The surface covered here is a set of helices and an adjoining loop on a C4-type zinc ribbon domain-containing protein from a candidate division WOR-3 bacterium. The binder is a nanobody, numbered sequentially along its chain. All structures and outcomes are computed, and no affinity has been measured.

Target sequence: MNPTLELLRALEEFDMIIRDLQRPDYKKLGFAMGKNVVLFLKSVEEEREKIRKKIDKNLLAEYDRIKKRYGERVVVQVVKDFCGGCYVKLPSGIAARCQNEILTCPHCGRFLYRIK

Starting nanobody: DVQLVESGGGLVQPGGSLRLSCAASGRTFSYRLMGWFRQAPGKEREFVVAIALGVISGDAVSLEGRFTISRDNAKNTVYLQINSLRPEDTAVYYCASPRRLLTLRPNRPEAYAYWGQGTLVTVSS

Each step mutates the parent, the best design so far, and is compared with it.

## Step 1: Positions 104 and 106

Do the CDR3 mutations L104M and P106L compromise binding? Yes, predicted binding suffers. Met104 keeps target Ile17, Leu21 and Phe31 and adds a backbone hydrogen bond to Ala32, but loses Phe40. Leu106 touches target Ala32 and Met33 as proline did, though it may leave the loop less rigid.

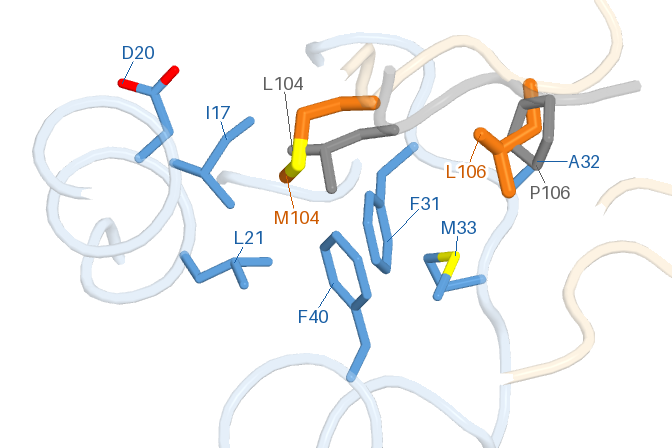
L104M and P106L near target Ile17, Leu21, Phe31, Ala32 and Met33, with old side chains gray, new ones orange and the target blue. Only one of the repeated predictions is pictured each time, with dashes for its possible hydrogen bonds; the description keeps to bonds found in a majority of the models.

## Step 2: Positions 56 and 107

Do I56T in CDR2 and N107W in CDR3 leave the target bound more firmly? No, less firmly, by prediction. Position 56 loses its backbone hydrogen bond to target Asn36, and Trp107 rests on target Gly30 instead of Ala32. The binder's Leu102 also lets go of target Phe40.

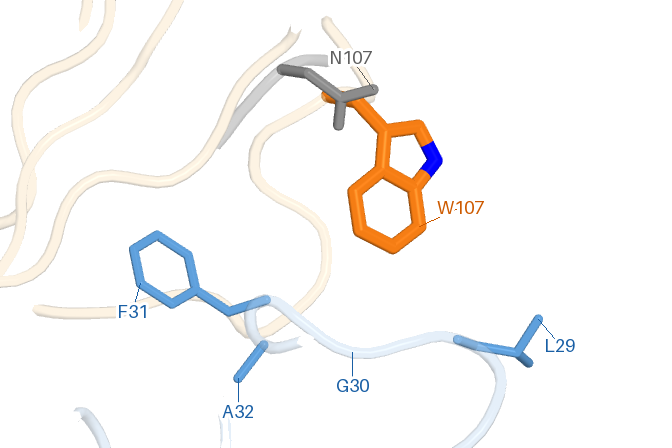
N107W with target Leu29, Gly30, Phe31 and Ala32.

## Step 3: Positions 56 and 101

Are I56S and L101F likely to harm binding? Yes, the predicted harm is large. Ser56 loses the bond to target Asn36. In CDR3, Phe101 still lies against target Ala10 and Glu13 but lacks leucine's backbone hydrogen bond to Glu13, perhaps because the ring displaces the loop.

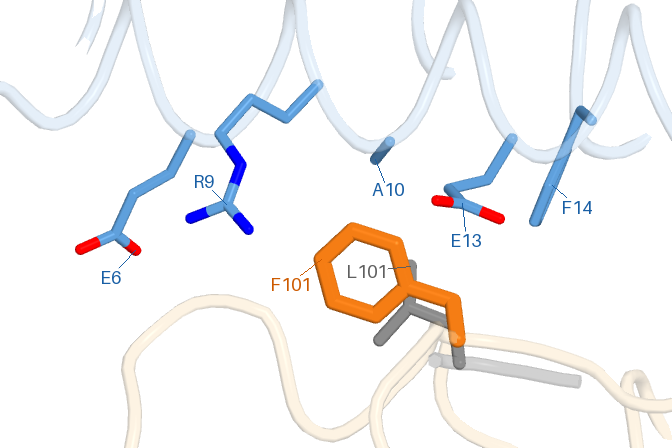
L101F with target Ala10, Glu13 and Phe14.

## Step 4: Positions 101 and 105

Does L101F paired with R105G compromise binding? Yes, severely, in a prediction that yields no reliable pose. The parent's Arg105 hydrogen-bonds to the backbone of target Leu29, which glycine has no side chain to do. Phe101 again falls under suspicion, though it is not tested alone.

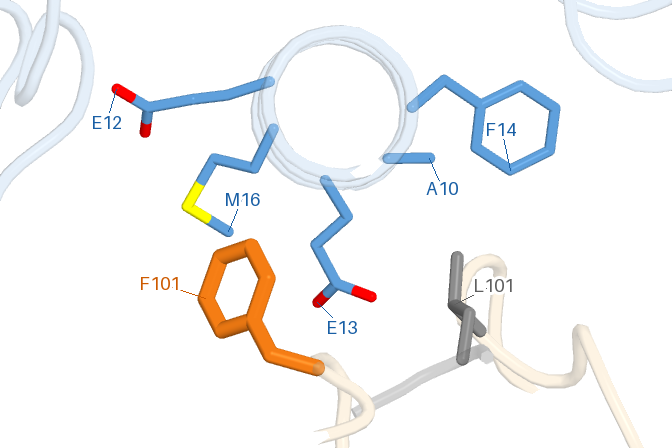
L101F laid onto the parent's pose, near target Ala10, Glu13 and Phe14.

## Step 5: Positions 101 and 107

Would L101R and N107F give a firmer hold? No, a far weaker one is predicted, with no trustworthy placement of the binder. Arginine might seem a partner for target Glu13, but the parent's leucine also covers Ala10, where a charge may fit poorly. Phe107, replacing the asparagine beside target Ala32, could contribute too.

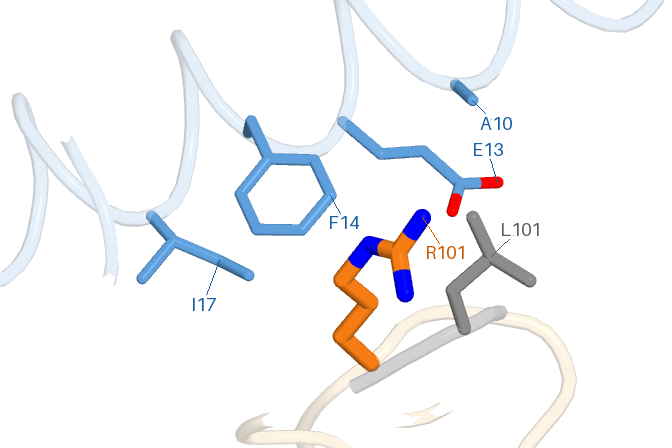
L101R with target Ala10, Glu13, Phe14 and Ile17.

## Step 6: Positions 55 and 102

Are V55I in CDR2 and L102Y in CDR3 likely to be harmful? Yes, very, according to the model. Ile55 trades target Asn36 for Met33, and Tyr102 keeps Ile17 and Phe40 but loses Phe14. The binder's Leu104 also loses target Ile17, and Ile56 its hydrogen bond, suggesting that the extra bulk pushes neighbours away.

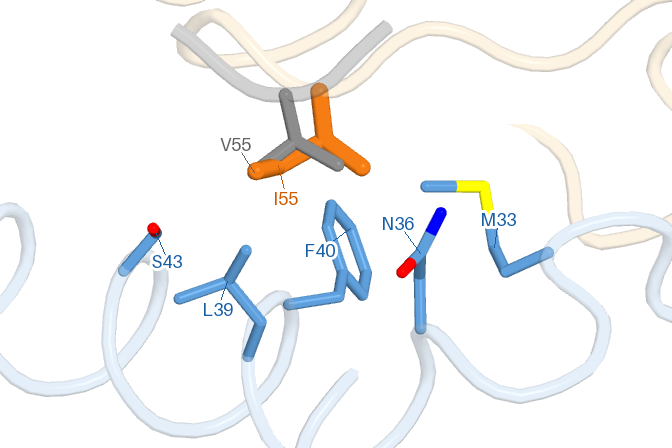
V55I with target Met33, Asn36, Leu39 and Phe40.

## Step 7: Positions 56 and 107

Do I56Q and N107I compromise binding? Yes, it is predicted to weaken. Gln56 preserves the backbone bond to target Asn36, Ile107 only grazes Ala32, and the binder's Ala52 gains contact with target Phe40. These small shifts do not clearly explain the decline.

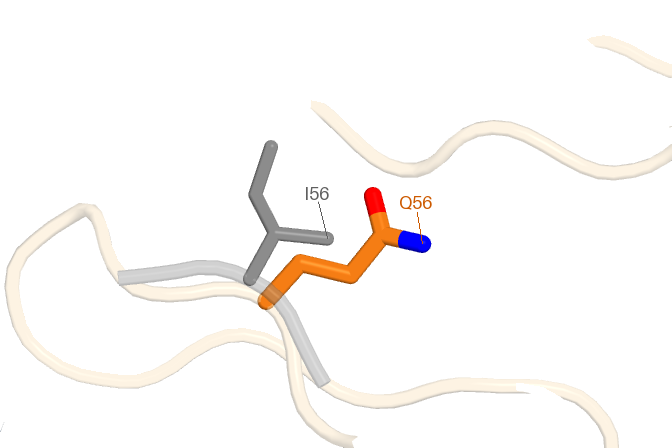
I56Q, with no target residue close enough to be drawn.

## Step 8: Positions 31 and 100

Do Y31L in CDR1 and R100T in CDR3 leave the target held more firmly? Yes, more firmly, by prediction. Tyr31 touches target Leu7, Ala10, Phe14 and Ile51 and hydrogen-bonds to Lys54, whereas Leu31 meets just Phe14, Glu47 and Ile51. Thr100 keeps target Glu13 but gives up Met16.

Smaller side chains may let the binder settle better, and its Leu104 now makes a backbone hydrogen bond with target Ala32. Neither mutation can be credited alone, and both pass into the new parent.

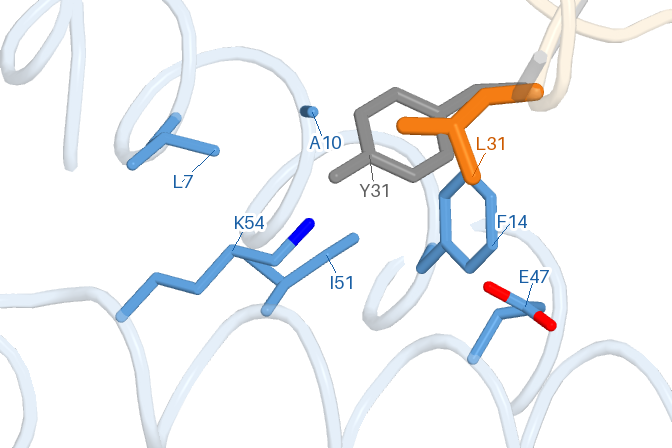
Y31L with target Leu7, Ala10, Phe14, Glu47, Ile51 and Lys54.

## Step 9: Positions 100 and 105

Are T100R and R105P likely to hurt? Yes, predicted binding falls sharply. The binder adopts a different pose, with Arg100 making no lasting contact and Pro105 against target Tyr26 and Phe31. The hydrogen bond to target Leu29 is gone, plausibly because proline cannot donate one.

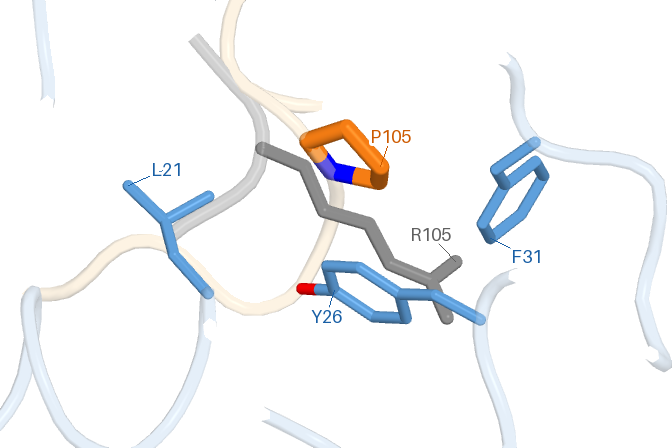
R105P near target Leu21, Tyr26 and Phe31, with the old binder laid onto the new pose.

## Step 10: Positions 53 and 101

Do L53K in CDR2 and L101I compromise binding? Yes, heavily in the model, which settles on no dependable pose. The parent's Leu53 sits against target Phe14, Ser43, Val44 and Glu47, so lysine may bury a charge despite the nearby glutamate. Isoleucine branches closer to the backbone than leucine and could disturb the bond to target Glu13.

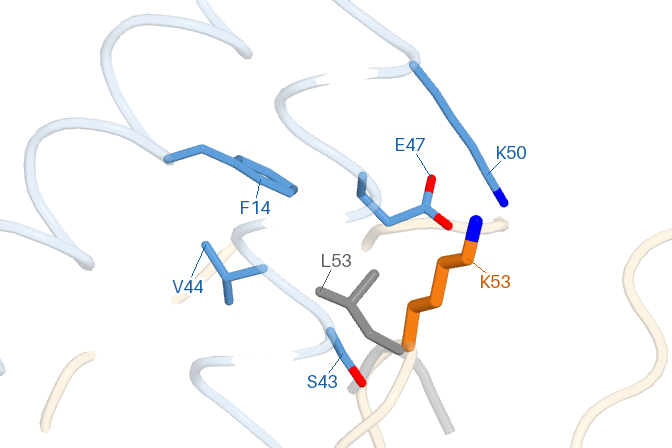
L53K laid onto the parent's pose, near target Phe14, Ser43, Val44 and Glu47.

## Step 11: Positions 53 and 57

Would L53G and S57K, both in CDR2, tighten the hold? No, it is predicted to loosen greatly. Gly53 keeps only a faint touch on target Ser43, and Lys57 loses serine's slight contact with Ala32 and Met33. The pose shifts and the binder's Val55 leaves target Asn36, Leu39 and Phe40, suggesting that position 53 helps seat this loop.

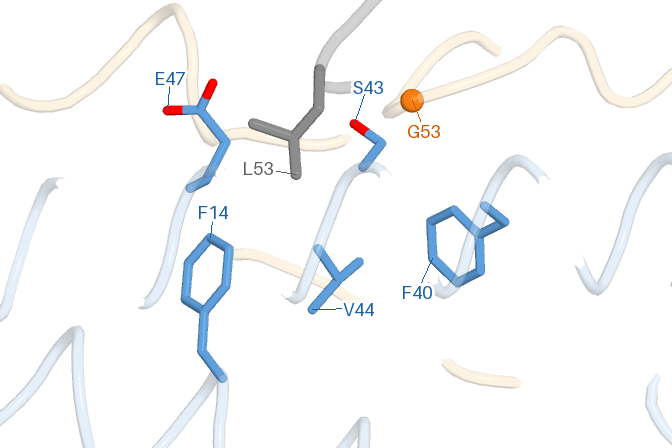
L53G with target Phe14, Phe40, Ser43, Val44 and Glu47.

## Step 12: Positions 56 and 100

Are I56S and T100R likely to be harmful? Yes, a loss is predicted. Arg100 regains target Met16, but Ser56 drops the bond to Asn36. Elsewhere the binder adds contacts with target Glu6 and Phe40, yet Leu31 loses target Ile51, Pro106 loses Met33, and Leu104 loses its bond with Ala32. Those losses may outweigh the gains.

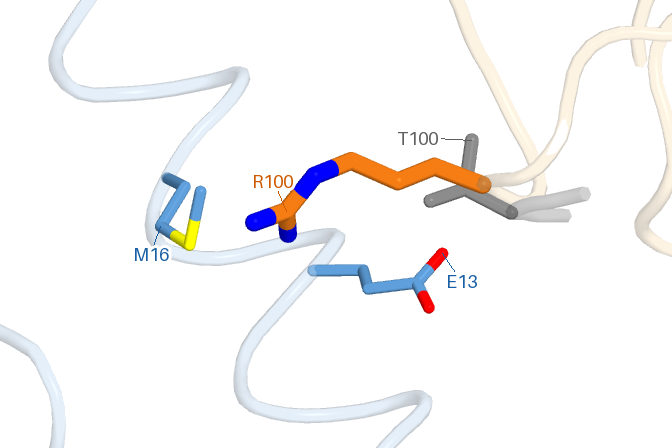
T100R with target Glu13 and Met16.

## Step 13: Positions 57 and 104

Do S57G and L104E compromise binding? Yes, the predicted drop is steep, and no credible pose emerges. The parent's Leu104 lies among target Ile17, Leu21 and Phe31, a nonpolar setting likely to penalize a carboxylate. Gly57 may also loosen CDR2.

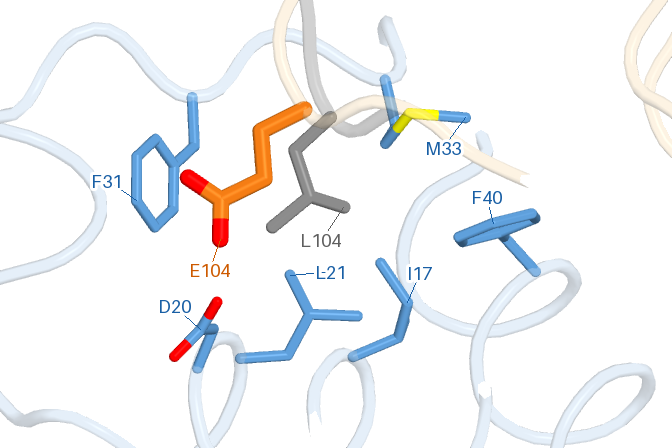
L104E laid onto the parent's pose, near target Ile17, Asp20, Leu21 and Phe31.

## Step 14: Positions 53 and 105

Do L53F and R105Q leave the target bound more firmly? No, about as firmly, by prediction. Phe53 meets the same target residues as leucine, and Gln105 keeps the hydrogen bond to the backbone of target Leu29. That bond apparently needs a donor but no positive charge. The parent is retained.

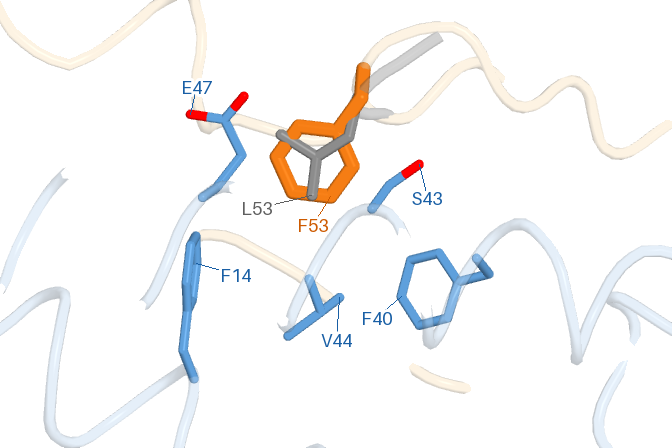
L53F with target Phe14, Phe40, Ser43, Val44 and Glu47.

## Step 15: Positions 53 and 103

Are L53V and the CDR3 mutation T103V likely to do harm? No, they are predicted to help. Val53 keeps target Phe14, Ser43 and Glu47 and exchanges Val44 for Phe40. Position 103 has no stable target contact before or after, so any effect there is probably indirect.

The binder's Val55 moves from target Asn36 and Leu39 to Met33, Leu104 adds target Leu29, and Arg27 gains packing against target Glu6. Ile56 loses its bond to target Asn36, which thus appears dispensable. Both mutations are carried forward.

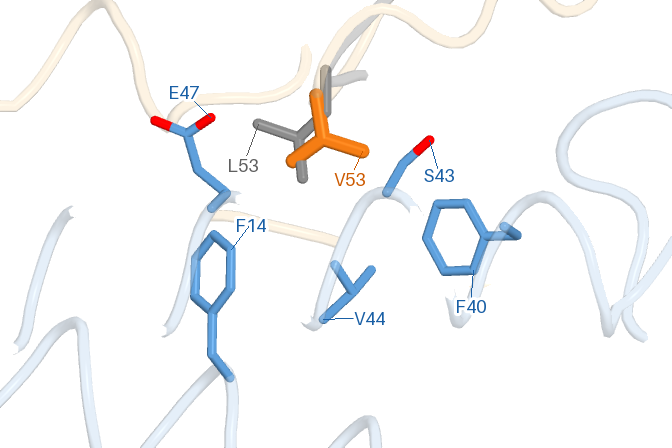
L53V with target Phe14, Phe40, Ser43, Val44 and Glu47.

## Step 16: Positions 33 and 104

Do L33Y in CDR1 and L104I compromise binding? Yes, greatly in the prediction, which leaves the pose unresolved. Tyrosine may crowd the spot where the binder's Leu33 touches target Met33. Isoleucine's different branching may spoil leucine's fit against target Ile17, Leu21, Leu29 and Phe31.

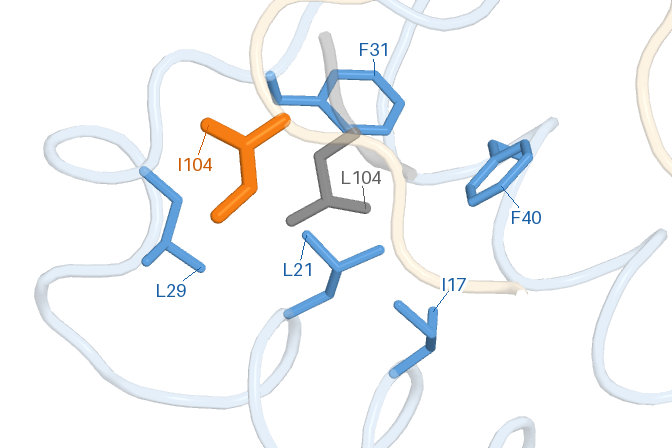
L104I laid onto the parent's pose, near target Ile17, Leu21, Leu29 and Phe31.

## What this target wants

The best design comes from step 15 and carries Y31L, L53V, R100T and T103V. Its interface is modelled with confidence, and its predicted binding is far better than the starting nanobody's.

Final nanobody: DVQLVESGGGLVQPGGSLRLSCAASGRTFSLRLMGWFRQAPGKEREFVVAIAVGVISGDAVSLEGRFTISRDNAKNTVYLQINSLRPEDTAVYYCASPRTLLVLRPNRPEAYAYWGQGTLVTVSS

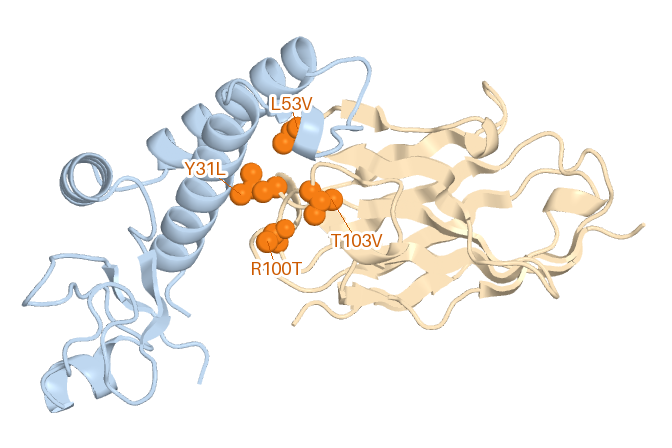
The final complex, with the target pale blue, the binder pale orange and side chains that differ from the start as orange spheres.

The predictions favor leucines at binder positions 101, 102 and 104, covering target Ala10, Phe14, Ile17, Leu21 and Phe31. Every variant replacing one of them fares worse, though always alongside a second mutation. The binder's Leu31, Val53 and Val55 extend this nonpolar cover to target Ile51, Phe40 and Met33. Position 53 also seems to tolerate phenylalanine, and the favored designs have threonine at 100.

Polar contacts border this core. Binder Arg27 forms a salt bridge with target Glu6, the backbone of Leu101 bonds to target Glu13, and Ser57 and Leu104 bond to the backbone of target Ala32. Position 105 appears to need a donor, arginine or glutamine, for the backbone of target Leu29.

The predictions argue against charges at binder positions 53, 101 and 104, aromatic rings at 33, 101 and 102, glycine at 53, and glycine or proline at 105. Even swapping leucine for isoleucine in CDR3 looks risky, so shape probably matters as much as hydrophobicity.